# Substitutions in a nanobody against a BolA family regulator

The target was a BolA family transcriptional regulator from Haloferacales.

Target sequence: MDVSEIESLIEDGIEDAEATVSRPRSYDKNYEDSHFAAVVVSPAFDGKSLVQQHQLVYDSLGEKMTNEVHALEIKTYTPEEYAELEE

Starting nanobody, numbered sequentially along the chain: QVQLVESGGGLVQAGGSLRLSCGASGTISRLFFMGWYRQASGKQRELVASIFRNGITYYADSVKGRFTISRDNAKNTVYLQMNSLKPEDTAVYYCKAIYIEGFGQRPYWGQGTQVTVSS

Co-folded model of the target and the binder:
Amino acid sequence: MDVSEIESLIEDGIEDAEATVSRPRSYDKNYEDSHFAAVVVSPAFDGKSLVQQHQLVYDSLGEKMTNEVHALEIKTYTPEEYAELEE
Amino acid sequence: QVQLVESGGGLVQAGGSLRLSCGASGTISRLFFMGWYRQASGKQRELVASIFRNGITYYADSVKGRFTISRDNAKNTVYLQMNSLKPEDTAVYYCKAIYIEGFGQRPYWGQGTQVTVSS
């Protein structure tokens, strides 16, 4: 799968979401290219636990989560949380 | 490396308007978030308005209906149109941008521009 395809699935599956997906291990040519990382911002995360927020991301991928995406590292934020983000 | 440069601050009478600009230069990283913050003397810095790449905006309650954030992606510039200014809006205004590189988020701040609203 392409990163843009995963971004689209997440953004389609979660209300007003913006997703940015990358391959954090792309520097290692010998590893599978099915390992991804996602940063997702949505108001739909407000009032949810971290587990619930990540489940929304997994749900948006459906069958592809186990068939085509072997590992997905996730960071989720509400817009307000993201605006307060510090290094 | 990203550098943010604010402009457009100054002294204005209550009821007046100012337009702040924040230009971003530097890396090719995708811009995810840009926002305006302000810090009045003796207070904590607070978010005023923000805009995401997808166009979602947020405004502090104290500025809703008076301030408008907008973005020109071709110029890597965000604007804050401030109308109906009040003495309470007096503060140093800072621009913040968050660029995404891989899994990391890299926030950057401008130097600040003073806005002074006289009664």

All structures and binding effects described here were predicted by computation, and none was measured at the bench.

## Round 1: I56N/I100V

I56N/I100V was expected to improve binding greatly over the starting nanobody, and became the working design. In CDR2, I56 had rested against target D16, whereas N56 hydrogen-bonded to the D16 backbone and to target E18. Binder N54 also reached target E11. In CDR3, V100 kept the packing on target T20 and V39. An amide plausibly suited the acidic patch better than isoleucine, though neither substitution was tried alone.

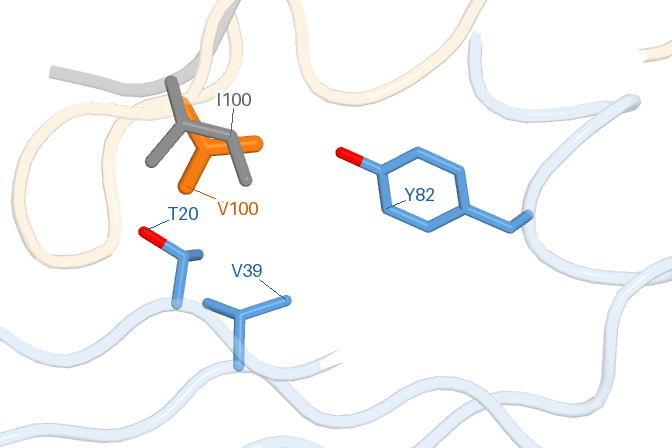
I100V beside target T20, V39 and Y82, with the old side chain gray, the new one orange and target residues blue. The close-ups each come from a single predicted structure, whose polar contacts are dashed; the description keeps to bonds found in a majority of the models.

## Round 2: F33L/Q105A

Variant F33L/Q105A behaved in the prediction as a severely compromised binder and was dropped. In the working design, F33 in CDR1 lay against target Y82 and A83, while Q105 in CDR3 hydrogen-bonded to Y82 and touched target L85. The variant could not be placed reliably, perhaps because both shorter side chains withdrew support from Y82.

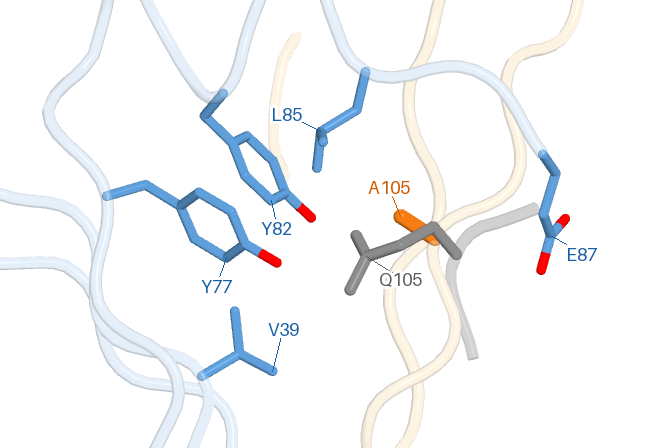
Q105A with target Y77, Y82 and L85.

## Round 3: F52L/Q105N

F52L/Q105N left the modelled hold on the target looser, so the working design stood. F52 in CDR2 had spanned target E18, V41, P79 and Y82, but leucine fell short of the helical residues P79 and Y82. Binder N105 kept the glutamine's contacts and added a hydrogen bond to target Y77. Binder N54 and N56 lost hydrogen bonds to E18, although R53 gained a salt bridge to it.

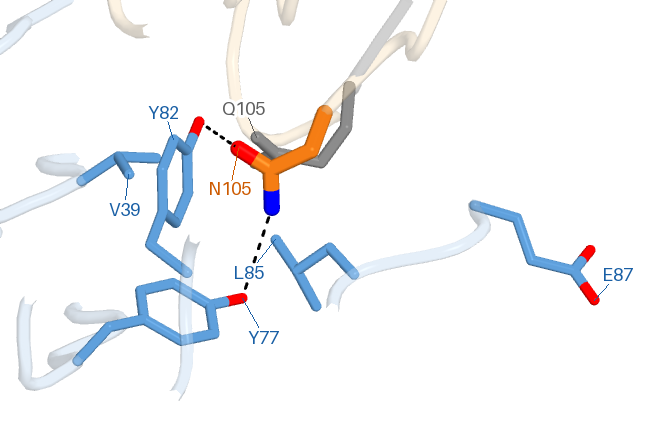
Q105N with target Y77, Y82 and L85.

## Round 4: N56V/K96H

Under N56V/K96H, interaction with the target was predicted to be strongly disfavoured, and the pair was discarded. No dependable pose emerged. Valine could not have made the side-chain hydrogen bonds of N56, and histidine was probably too short to replace K96, which had bonded to the backbone of target A83 and L85 at the end of the helix.

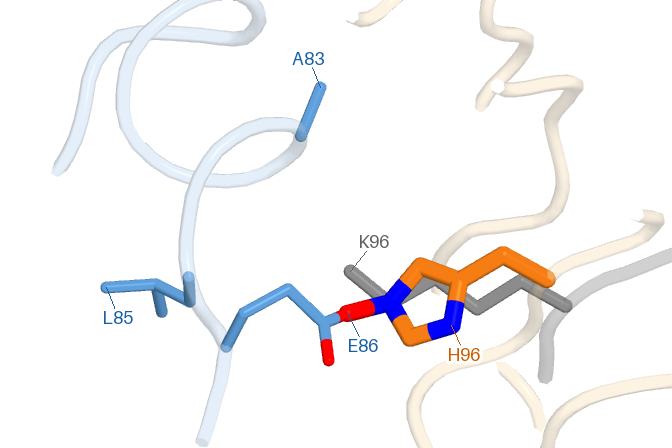
K96H near target A83, L85 and E86.

## Round 5: F52Y/N54E

The binder with F52Y/N54E roughly matched the working design in predicted binding and was not adopted. Y52 preserved the ring's packing and added a hydrogen bond to the backbone of target P79. Binder E54 kept its backbone bond to target E18 but lost the amide's bonds and brought negative charge close to target E11 and E18. A gain and a penalty may have cancelled.

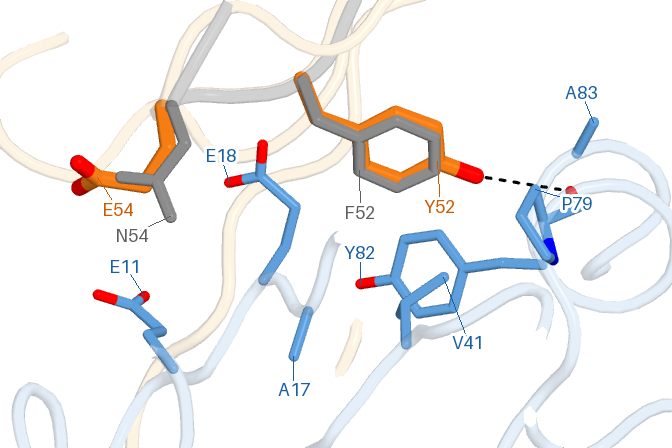
F52Y/N54E among target E11, E18, P79 and Y82.

## Round 6: F32D/Y58L

F32D/Y58L was expected to weaken binding and was set aside. F32 in CDR1 had covered target E18, A19, T20, V41 and Y82. Aspartate hydrogen-bonded to T20 and Y82, but gave up most of that packing and sat near the like charge of E18, probably a poor trade. Binder L58 still touched target P79 and also reached E80.

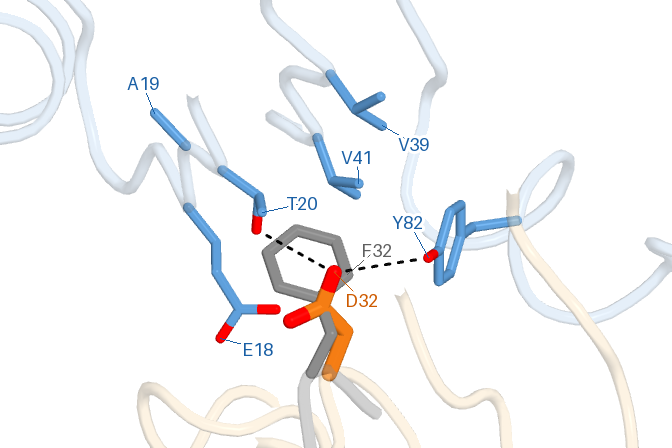
F32D with target E18, T20, V41 and Y82.

## Round 7: R53Y/F103L

Variant R53Y/F103L behaved as an improved binder in the calculation and became the working design. The contacts did not readily explain why. Binder Y53 only grazed target E18, where arginine had bonded to the backbone of target A19. L103 in CDR3 packed less widely than phenylalanine but kept its backbone bond to target K75. Elsewhere, binder I98 picked up target L85, and Q105 picked up target V39.

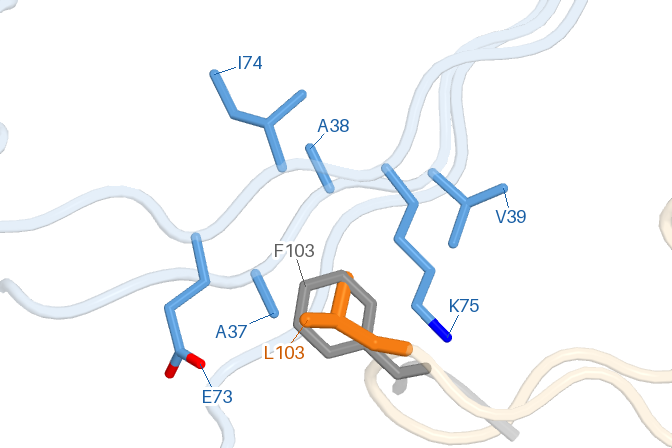
F103L against target A37, V39, E73 and K75.

## Round 8: F52L/Y53R

F52L/Y53R left the predicted grip far looser than that of the working design and was rejected. The restored R53 made a salt bridge with target E18 and hydrogen bonds to target A19 and T20. However, L52 lost target Y82, and binder N54 and N56 lost bonds to target E11 and E18, respectively. A well-connected arginine was not enough to rescue this variant.

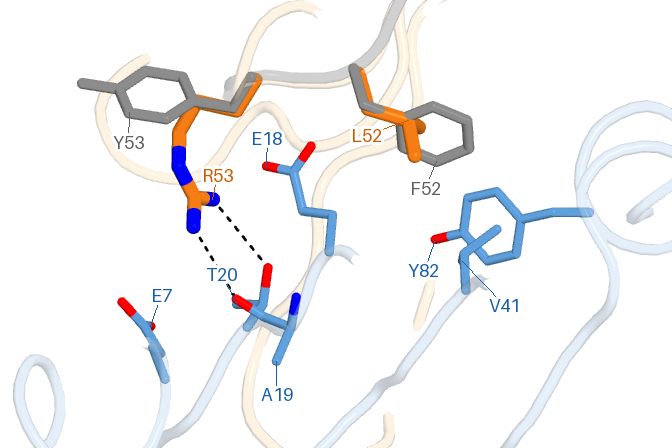
F52L/Y53R with target E18, A19, T20 and Y82.

## Round 9: F52L/Y58W

With F52L/Y58W, the computed interaction was disfavoured, and the working design stayed. L52 again failed to reach target Y82. Binder W58 exchanged packing on target P79 for a hydrogen bond to E80, while binder N54 and N56 let go of the target backbone at A17 and D16. Either substitution could have unsettled CDR2.

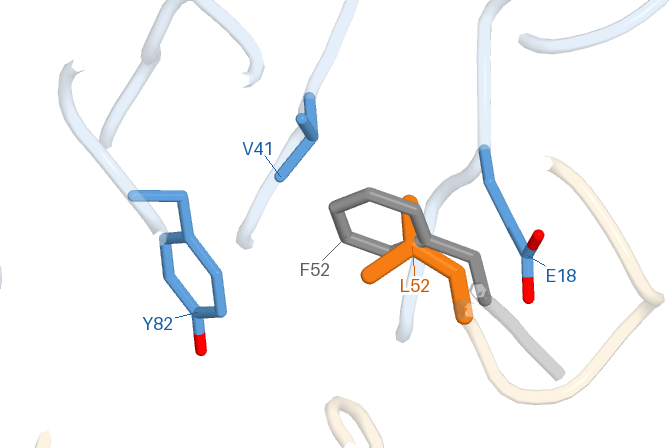
F52L beside target E18, V41 and Y82.

## Round 10: N54G/E101D

The binder with N54G/E101D was predicted to outbind the working design and replaced it. G54 surrendered the asparagine's side-chain bonds yet kept its backbone bond to target E18, and neighbouring G55 now made one too. Glycine may have let the turn close more comfortably around that glutamate. Binder residue 101 had no stable target contact before or after, though an indirect contribution remained possible.

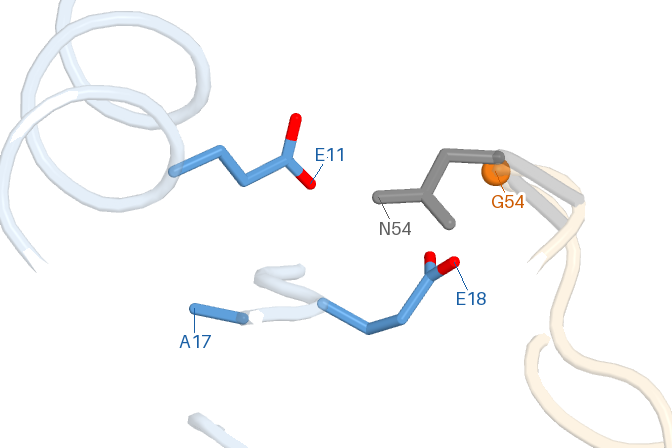
N54G near target E11, A17 and E18.

## Round 11: R30I/F52L

R30I/F52L was expected to weaken binding and was not kept. In CDR1, isoleucine removed the salt bridge between R30 and target E7 and found no lasting contact in its place. L52 once more lost target Y82. Both losses were plausible causes, and their shares could not be separated.

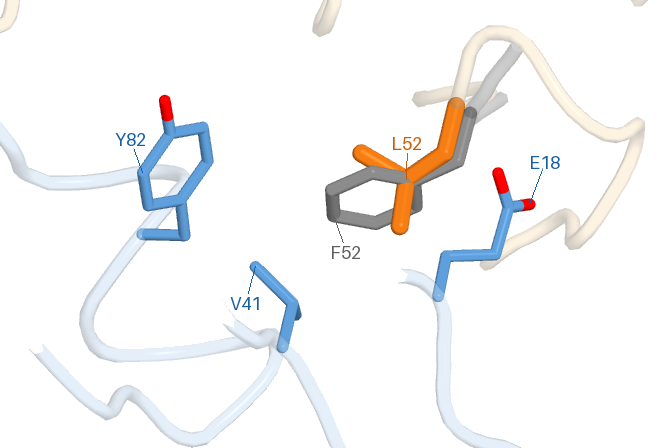
F52L with target E18, V41 and Y82.

## Round 12: G55H/V100D

Variant G55H/V100D behaved in the model as a binder about equivalent to the working design, which was retained. H55 preserved the backbone bond to target E18. D100 kept the valine's packing and added hydrogen bonds to target T20 and Y82, but binder L103 lost its backbone bond to target K75. CDR3 seemed to have traded one attachment for another.

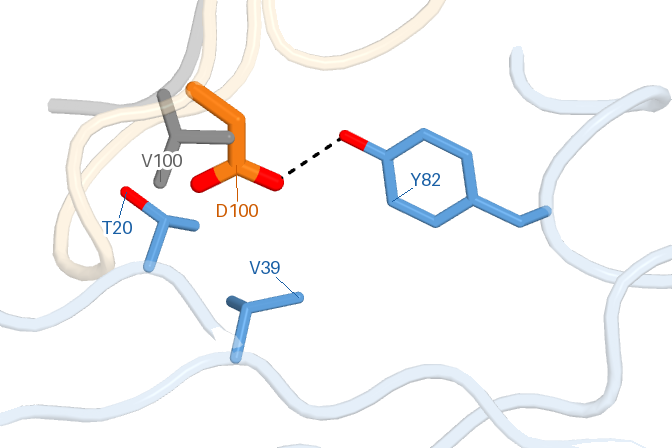
V100D with target T20, V39 and Y82.

## Round 13: F32Y/F33P

F32Y/F33P left the computed hold much looser and was discarded. With no trustworthy pose, the cause could only be inferred. Proline removed the ring that had lain on target Y82 and A83 and may have distorted CDR1, while Y32 added a hydroxyl to a closely packed site.

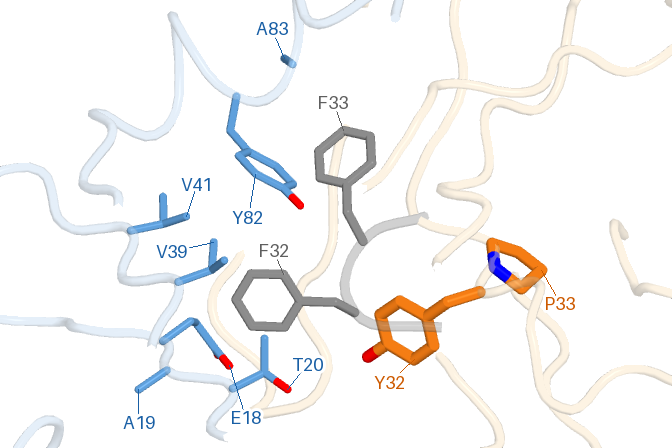
F32Y/F33P laid onto the working design's pose, with target E18, V41, Y82 and A83.

## Round 14: F32W/I98F

Under F32W/I98F, interaction was predicted to be disfavoured, so neither substitution was carried forward. Both larger side chains kept their predecessors' contacts, and W32 also reached target V39. Meanwhile binder V100 and Q105 lost V39, and Q105 lost its hydrogen bond to target Y82, suggesting that the added bulk displaced useful neighbours.

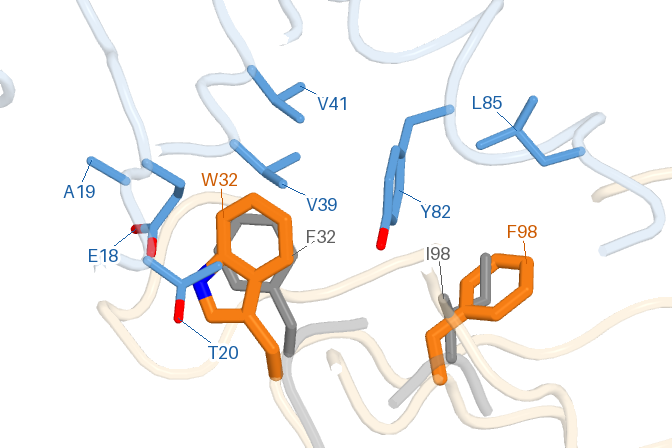
F32W/I98F among target V39, V41, Y82 and L85.

## Round 15: F52H/V100Y

The binder with F52H/V100Y fell far short of the working design in predicted binding and was dropped. It yielded no reliable complex. Histidine put a smaller, polar ring where F52 had met target V41 and Y82, and tyrosine may have been too large for the place V100 occupied on target T20 and V39.

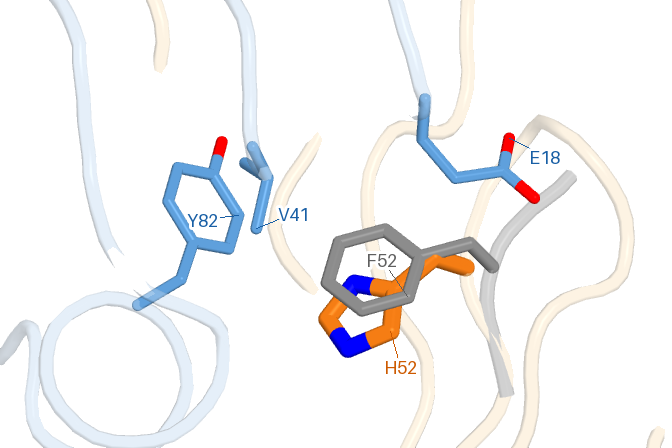
F52H laid onto the working design's pose, beside target E18, V41 and Y82.

## Round 16: F32Y/F52Y

F32Y/F52Y was expected to weaken binding greatly, and the working design stood. Both phenylalanines had pressed on target E18, V41 and Y82, and the variant had no convincing pose. Since Y52 had been tolerated in round 5, suspicion fell on Y32 or on the two hydroxyls together, although the surrounding sequence had changed in between.

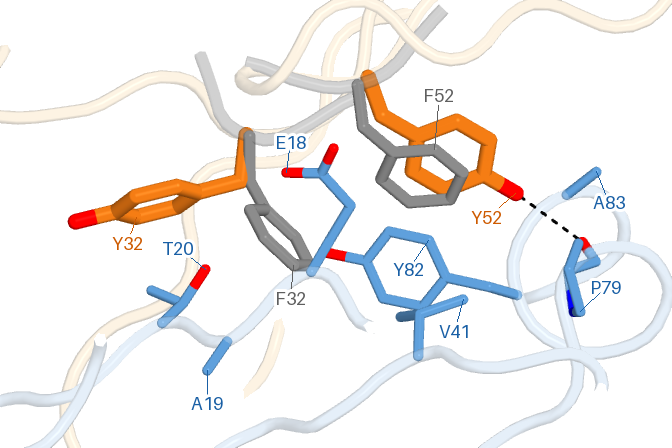
F32Y/F52Y with target E18, V41, P79 and Y82.

## The final design

The best design was the one from round 10, carrying R53Y/N54G/I56N/I100V/E101D/F103L. It was predicted to bind far better than the starting nanobody, with a confidently modelled interface.

Final sequence: QVQLVESGGGLVQAGGSLRLSCGASGTISRLFFMGWYRQASGKQRELVASIFYGGNTYYADSVKGRFTISRDNAKNTVYLQMNSLKPEDTAVYYCKAIYVDGLGQRPYWGQGTQVTVSS

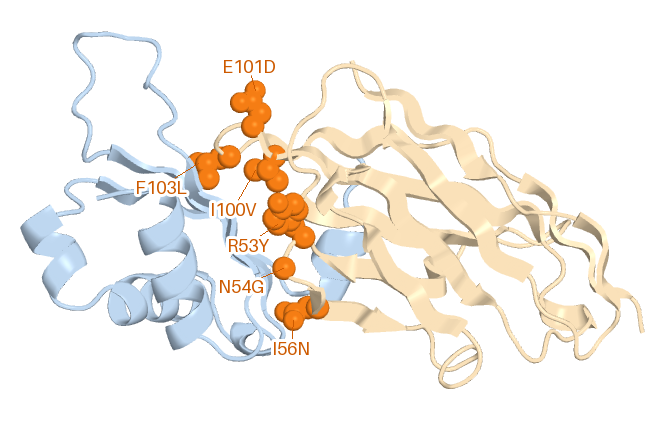
The whole final complex, with the target pale blue, the binder pale orange and side chains that differ from the start as orange spheres.

## What this target wanted from a binder

The predictions favoured a hydrophobic centre around target V41, Y82 and A83, supplied by binder F32, F33, F52 and I98. Every variant that changed F32 or F33 fared worse, as did every one with leucine or histidine at 52. Substitutions always came in pairs, so these preferences remained inferences.

Around that centre, the favoured design met target D16 and E18 with a neutral amide at 56 and backbone hydrogen bonds from a glycine-rich CDR2 turn. Binder R30 paired with target E7, binder Y37 and K96 bonded to the target backbone at the helix end, and the Q105 amide held target Y82. Modest aliphatic side chains at binder positions 100 and 103 sufficed on the target's strands, and position 53 did not need arginine.

The predictions argued against shrinking, enlarging or charging the central rings, and against removing the basic side chains at 30 and 96. Extra contacts alone were a poor guide, since several variants gained hydrogen bonds or packing with no gain in predicted binding.